User: The target is a CinA domain, from a competence/damage-inducible protein of Actinomycetaceae: MPVEEAVELIQQCSLNHVTVSVAESLTGGKLCSTLVDVPGVSAVLLGGVCTYDTKLKAQILGVDPSLLQSFGPVDRRVAIQMARGVCELTGSDLGIATTGVAGPGPQGLHPAGTVHVACVMGAVERHRLFHFMGDREAVRNQSVSAALSLAHDVLHFTRTDGND

The starting minibinder has 88 residues: HRFLRFLLASLRAAYVALEFYEAEHNEAIAEDNGHAKPGFVFESEMTEEDRAEERAINEIYDEIFELLRELDALLAALGGDEGEEEAA

Predicted complex (target, then binder):
Amino acid sequence: MPVEEAVELIQQCSLNHVTVSVAESLTGGKLCSTLVDVPGVSAVLLGGVCTYDTKLKAQILGVDPSLLQSFGPVDRRVAIQMARGVCELTGSDLGIATTGVAGPGPQGLHPAGTVHVACVMGAVERHRLFHFMGDREAVRNQSVSAALSLAHDVLHFTRTDGND
Amino acid sequence: HRFLRFLLASLRAAYVALEFYEAEHNEAIAEDNGHAKPGFVFESEMTEEDRAEERAINEIYDEIFELLRELDALLAALGGDEGEEEAA
């Protein structure tokens, strides 16, 4: 259940004075909403944007337009730039991005369930590619869970490297 | 321009195939470490062999990315009025 992962992430961010923002595409606001469900989130979450249409990824988040033209929105570099873009837009420490194909059909050559998740914090960038199983709702829910898990991993890694 | 469009489509298909391989690679690592989530891998759970393979995969991504960029630029320079992006 993503809720437990969201509670854990918000608690750790709060303890370390880390703010979070999210950049969503296929998850359509589910990631942001899942975080908002956590009591006390206002100290951590700055906000989120849903750049569902491809051109908004460039217009709002500053994703490289040539990258979008050549590779489309379902791409590892696009996901990383979305995460970094939302940090720059909102001033958050941690940025989390999701982009992919929820289904039921494919998008170009990318089958349903193809999802890129990225997290950035400072100089640390992490990305993972998934091929989730299930229907559109299952793919979107799994994307939220994966995004929360990757964010937790980045937060832990950054605290360890930055330990005084 | 017909050759360039064919080559571009072929390289895009190869790029997608590499993405599928990467996802299977990540799934194998996740299974080896007992994760219920398909394909997720914590950084601390990667062996040196896993990291080396990830670097090799990323190098191939970079090479294909640069070829695609060069082909897009060449098509644009030739007035690539017939070129469409069909991927994504």

Where do they meet?

Expert: The binder's first helix lies along target Phe71, Leu109, Leu129 and His131. The following loop reaches target Phe130 and Asp153, and the second helix returns past target Arg76 and Arg77. Every structure and binding outcome here is computed, not measured.

User: What does D72P do?

Expert: D72P leaves predicted affinity about the same. Binder Asp72, in the second helix, hydrogen-bonds to target Ser70, while proline makes no lasting contact, so that bond seems dispensable here. The start remains the baseline, the best design so far, on which each step builds.

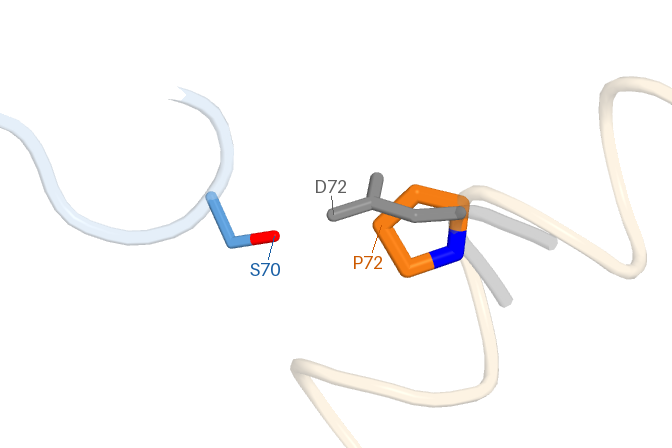
D72P beside target Ser70, with the old side chain gray, the new one orange and target residues blue. Only one of the repeated predictions is pictured each time, with dashes for its possible hydrogen bonds; the text follows the consensus of the predictions, so the two can differ.

User: And G39W/F40E?

Expert: With G39W/F40E, predicted binding is much stronger, and the pair enters the baseline. In the binder loop, Gly39 only grazes target Phe130, whereas tryptophan packs against target Phe130, Phe132, Gln142, Ser145 and Ala146. Binder Glu40 gives up the phenylalanine's contacts with target Phe130, Ser149 and Leu150. The broad indole ring plausibly more than repays that loss, though neither edit is tested alone.

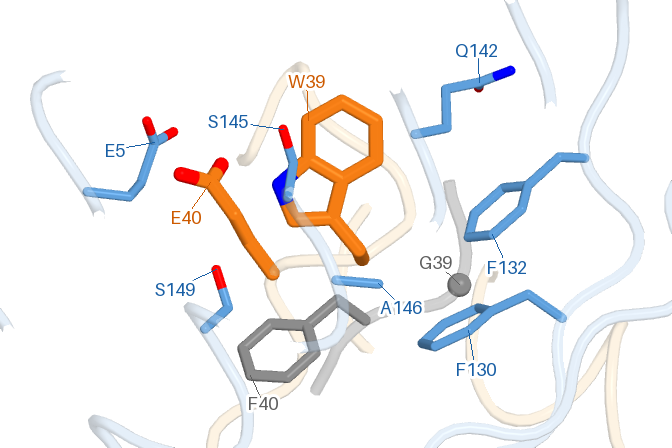
G39W/F40E, with the old binder overlaid on the new pose, near target Phe130, Phe132, Gln142, Ser145 and Ala146.

User: What about F20L?

Expert: F20L makes the modelled interaction much weaker. In the first helix, binder Phe20 rests against target Pro111 and His131, but leucine reaches only the histidine. A flat aromatic ring probably spans the two better.

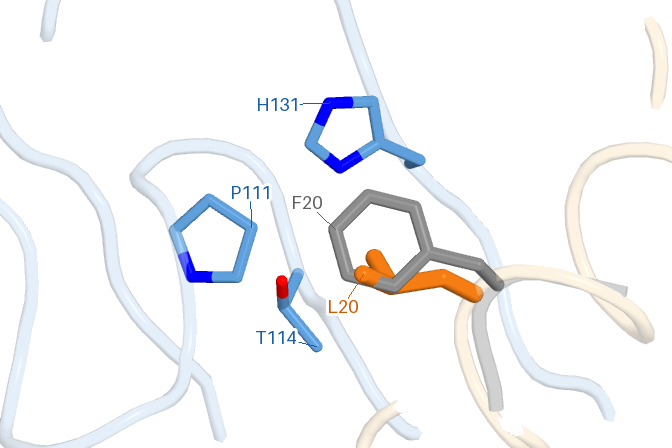
F20L with target Pro111, Thr114 and His131.

User: How does A13Y fare?

Expert: Predicted affinity is higher with A13Y, which is carried forward. Binder Ala13, in the first helix, scarcely reaches target Leu109. Tyrosine lies against it, likely burying more of that hydrophobic side chain.

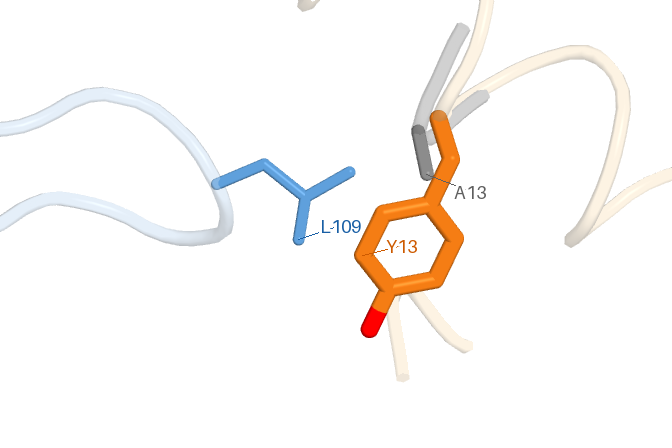
A13Y beside target Leu109.

User: What happens with E22V?

Expert: Predicted binding is weaker with E22V. Both side chains contact target Leu129 from the first helix, so the direct contacts do not explain it. Valine's poorer fit to a helix may contribute.

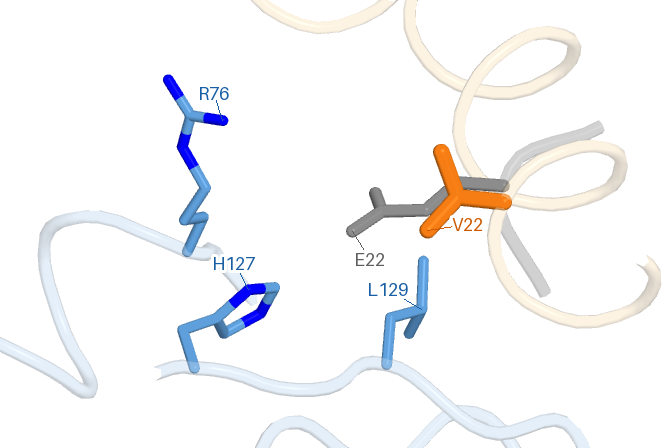
E22V with target Arg76, His127 and Leu129.

User: And F42S, in the loop?

Expert: F42S gives much lower predicted affinity. Binder Phe42 lies against target Asp153, which serine hardly reaches. Binder Ala23 and Asn26 also lose packing against target Phe130, suggesting that the ring helps seat more than the loop.

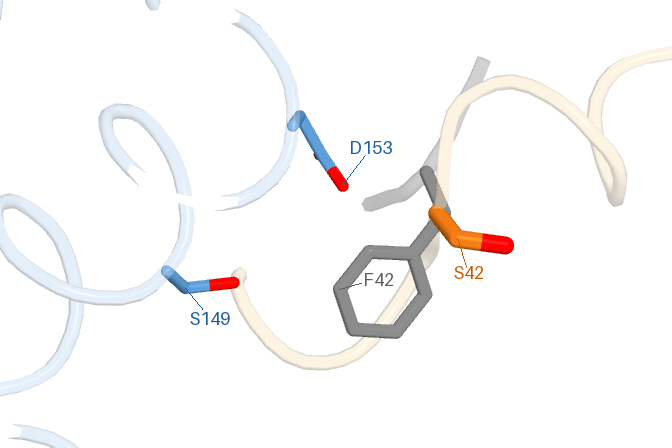
F42S near target Ser149 and Asp153.

User: What does Y15Q/F65D do?

Expert: The modelled interaction gets weaker with Y15Q/F65D. Binder Tyr15 packs against target Phe71 and hydrogen-bonds to target Asp75 and Arg77; glutamine merely brushes that ring. Binder Phe65 covers target Leu67, Phe71 and Arg77, while aspartate offers only a salt bridge to the arginine. Lost aromatic packing is a likely cause, but this step cannot apportion it between the edits.

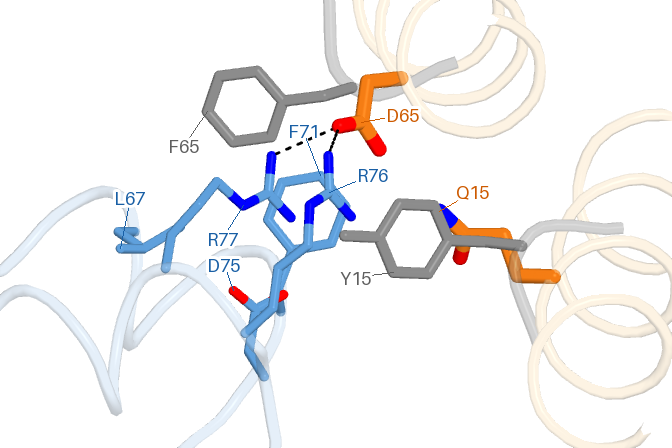
Y15Q/F65D among target Leu67, Phe71, Asp75 and Arg77.

User: How about N26D?

Expert: N26D makes predicted binding much weaker. From the first helix, binder Asn26 hydrogen-bonds to target Arg128 and the backbone of target Leu129, and touches target Phe130. Aspartate forms a salt bridge with the arginine but loses the rest. Unlike asparagine, its side chain cannot donate a hydrogen bond, which may matter beside this strand.

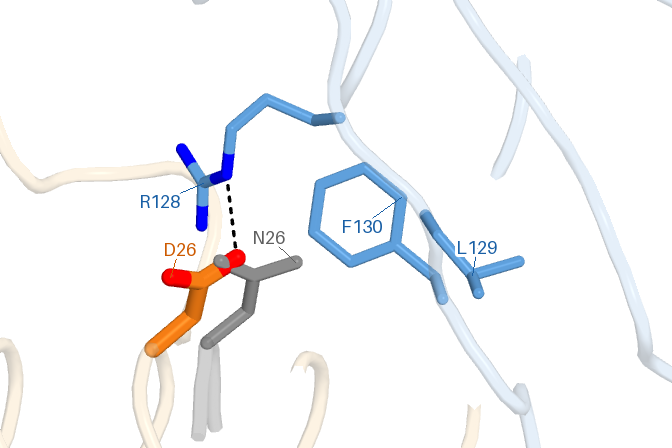
N26D with target Arg128, Leu129 and Phe130.

User: And D72S?

Expert: Predicted affinity is much lower with D72S. The hydrogen bond to target Ser70 disappears, but proline loses it too, at no evident cost on the earlier baseline. Binder Asn26 and Val41 also lose contacts with target Arg128, though the local change does not explain why.

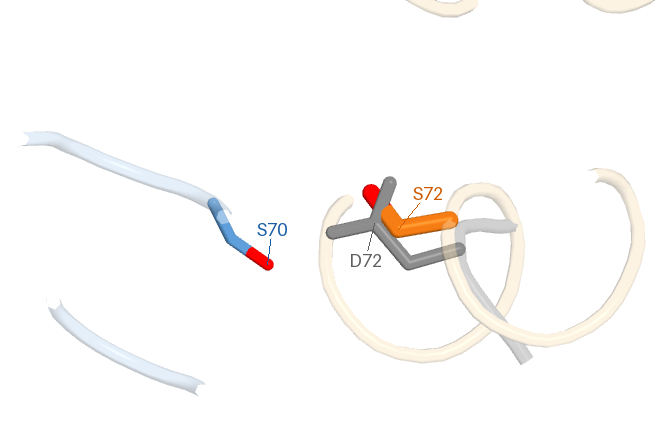
D72S beside target Ser70.

User: What comes of R69M?

Expert: With R69M the modelled interaction gets stronger, and the edit joins the baseline. Binder Arg69, in the second helix, only skims target Ser66. Methionine settles against target Ser66 and Phe71, where a flexible nonpolar chain plausibly suits the aromatic surface better than a charge does.

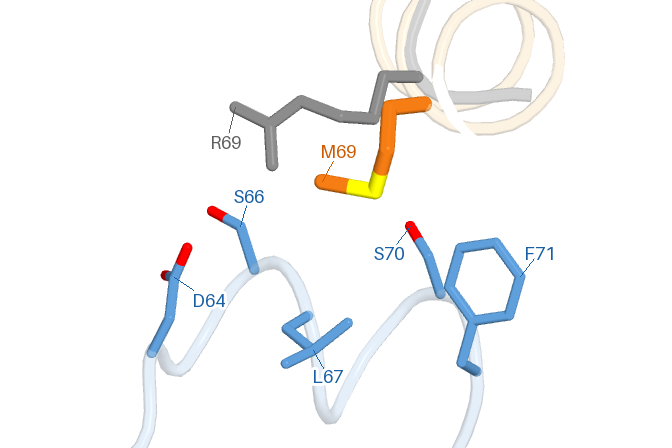
R69M near target Ser66, Leu67, Ser70 and Phe71.

User: What about F42K?

Expert: F42K lowers predicted affinity. Lysine could in principle pair with target Asp153, yet it makes only glancing contact. Opposite charge apparently does not replace the ring's packing here.

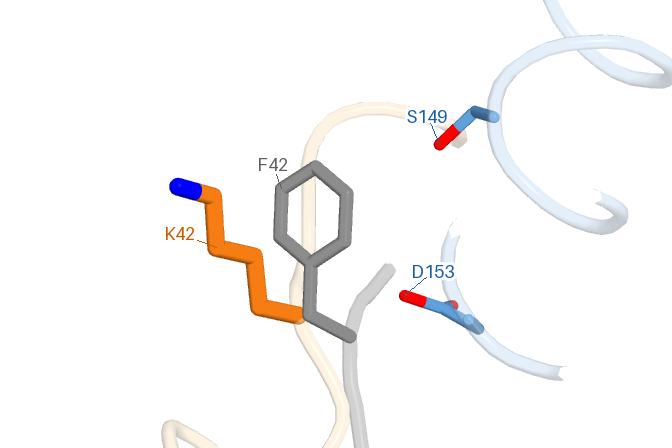
F42K near target Ser149 and Asp153.

User: And R12S?

Expert: Predicted binding is weaker with R12S. Binder Arg12 extends from the first helix to hydrogen-bond with the backbone of target Ser70. Serine seems too short for this and just grazes target Leu109.

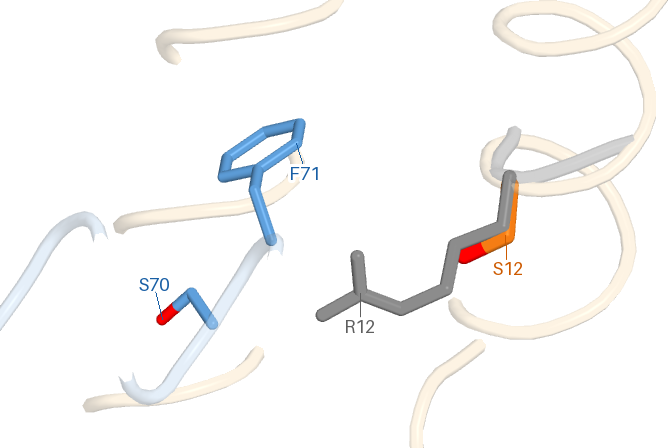
R12S with target Ser70 and Phe71.

User: How does R12E/D62S fare?

Expert: R12E/D62S gives much lower predicted affinity. In the baseline, binder Arg12 bonds to the backbone of target Ser70, and binder Asp62 forms a salt bridge with target Arg77. The variant cannot be placed reliably on the target, so its contacts are unknown. Removing a polar anchor from each helix may be responsible.

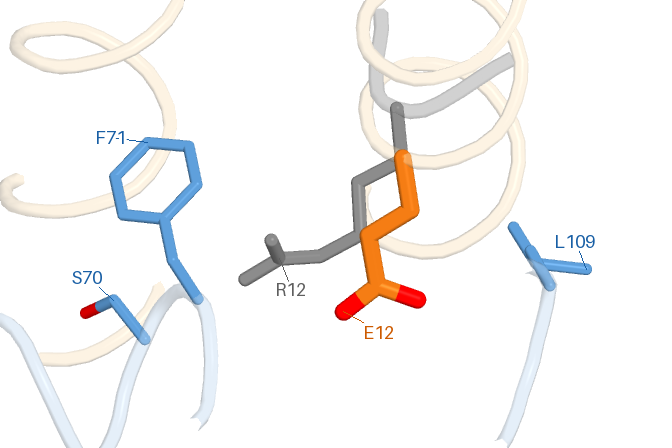
R12E with target Ser70, Phe71 and Leu109.

User: What does E43Q/D62T do?

Expert: The modelled interaction gets much weaker with E43Q/D62T. Binder Glu43, in the loop, forms salt bridges with target Arg126 and Arg128; glutamine retains only a backbone hydrogen bond to target Asp153. Binder Thr62 replaces the salt bridge to target Arg77 with a hydrogen bond. These arginines probably favor acidic partners, although the edits' separate effects are unknown.

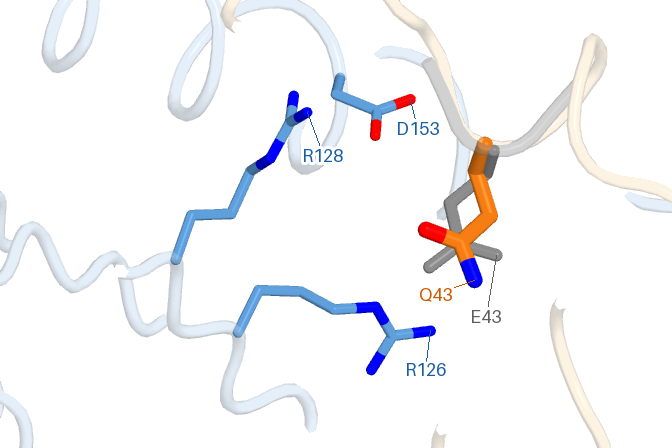
E43Q with target Arg126, Arg128 and Asp153.

User: And K37G?

Expert: Predicted binding is essentially unchanged by K37G, so the baseline stays. Glycine drops the salt bridge between binder Lys37 and target Glu5. That loop contact seems to add little, perhaps because water competes for both charges.

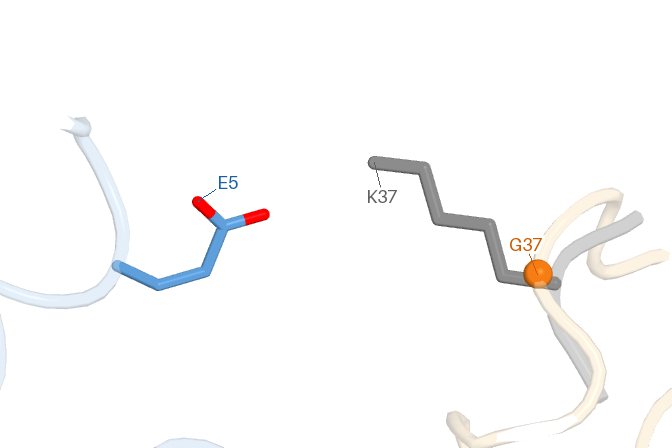
K37G beside target Glu5.

User: What happens with F42W?

Expert: F42W holds predicted affinity about level and is not adopted. Tryptophan preserves the packing against target Asp153 and also reaches target Ser149. Together with the serine and lysine results, this suggests that an aromatic ring matters, while extra size adds little.

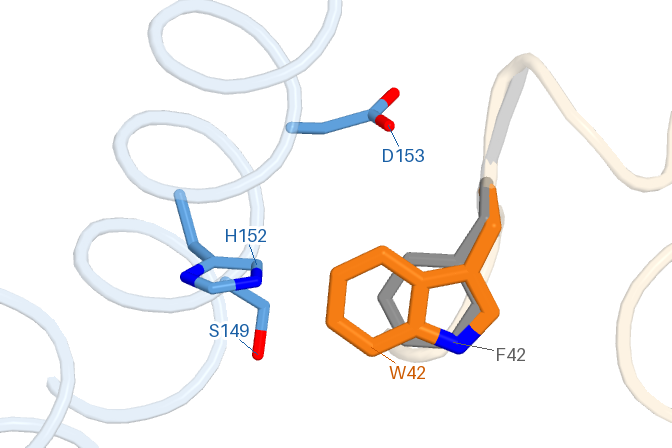
F42W with target Ser149, His152 and Asp153.

User: How about Y15H?

Expert: The modelled interaction is much the same with Y15H, and the baseline keeps tyrosine. Histidine still lies against target Phe71 but lacks the hydrogen bond to target Asp75, so that bond appears optional when a ring remains.

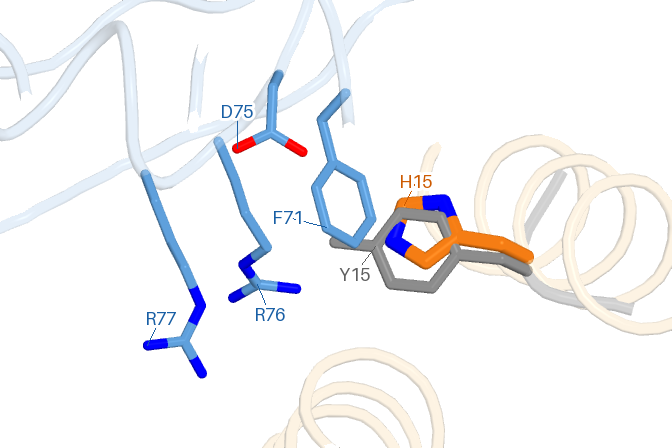
Y15H among target Phe71, Asp75, Arg76 and Arg77.

User: Which design comes out best overall?

Expert: It carries A13Y/G39W/F40E/R69M, with a confidently modelled interface and much stronger predicted binding than the start: HRFLRFLLASLRYAYVALEFYEAEHNEAIAEDNGHAKPWEVFESEMTEEDRAEERAINEIYDEIFELLMELDALLAALGGDEGEEEAA

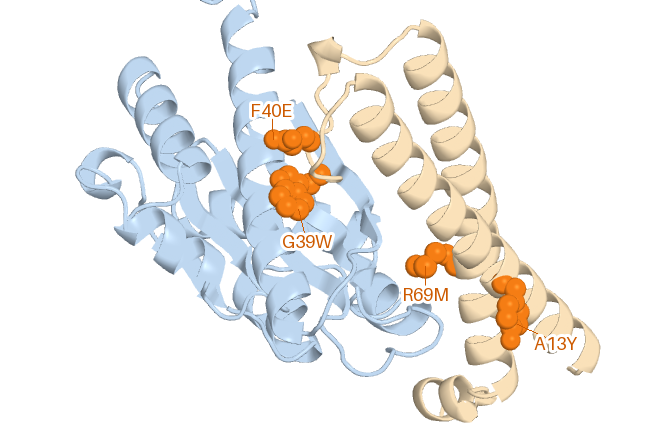
The whole final complex, with the target pale blue, the binder pale orange and side chains that differ from the start as orange spheres.

User: What does this target want from a binder?

Expert: The predictions favor broad packing from both helices and the loop. On the first helix, that means binder Tyr13 against target Leu109 and binder Phe20 across target Pro111 and His131. Around target Phe71, they favor binder Met69 and, on evidence partly from a paired edit, binder Phe65 and a ring at position 15. In the loop, they favor phenylalanine or tryptophan at 42, and binder Trp39, tested only alongside Glu40, against target Phe130 and Phe132.

The favored polar residues on the binder are Arg12 and Asn26, which both bond to the target backbone, along with Glu22 and probably acids at 43 and 62 facing the target's arginines. Binder Lys37 appears replaceable, while position 72 tolerates proline on one baseline but not serine on another.

The predictions argue against replacing the interface rings with nonaromatic side chains, shortening binder Arg12, or trading packing and a backbone hydrogen bond for a salt bridge.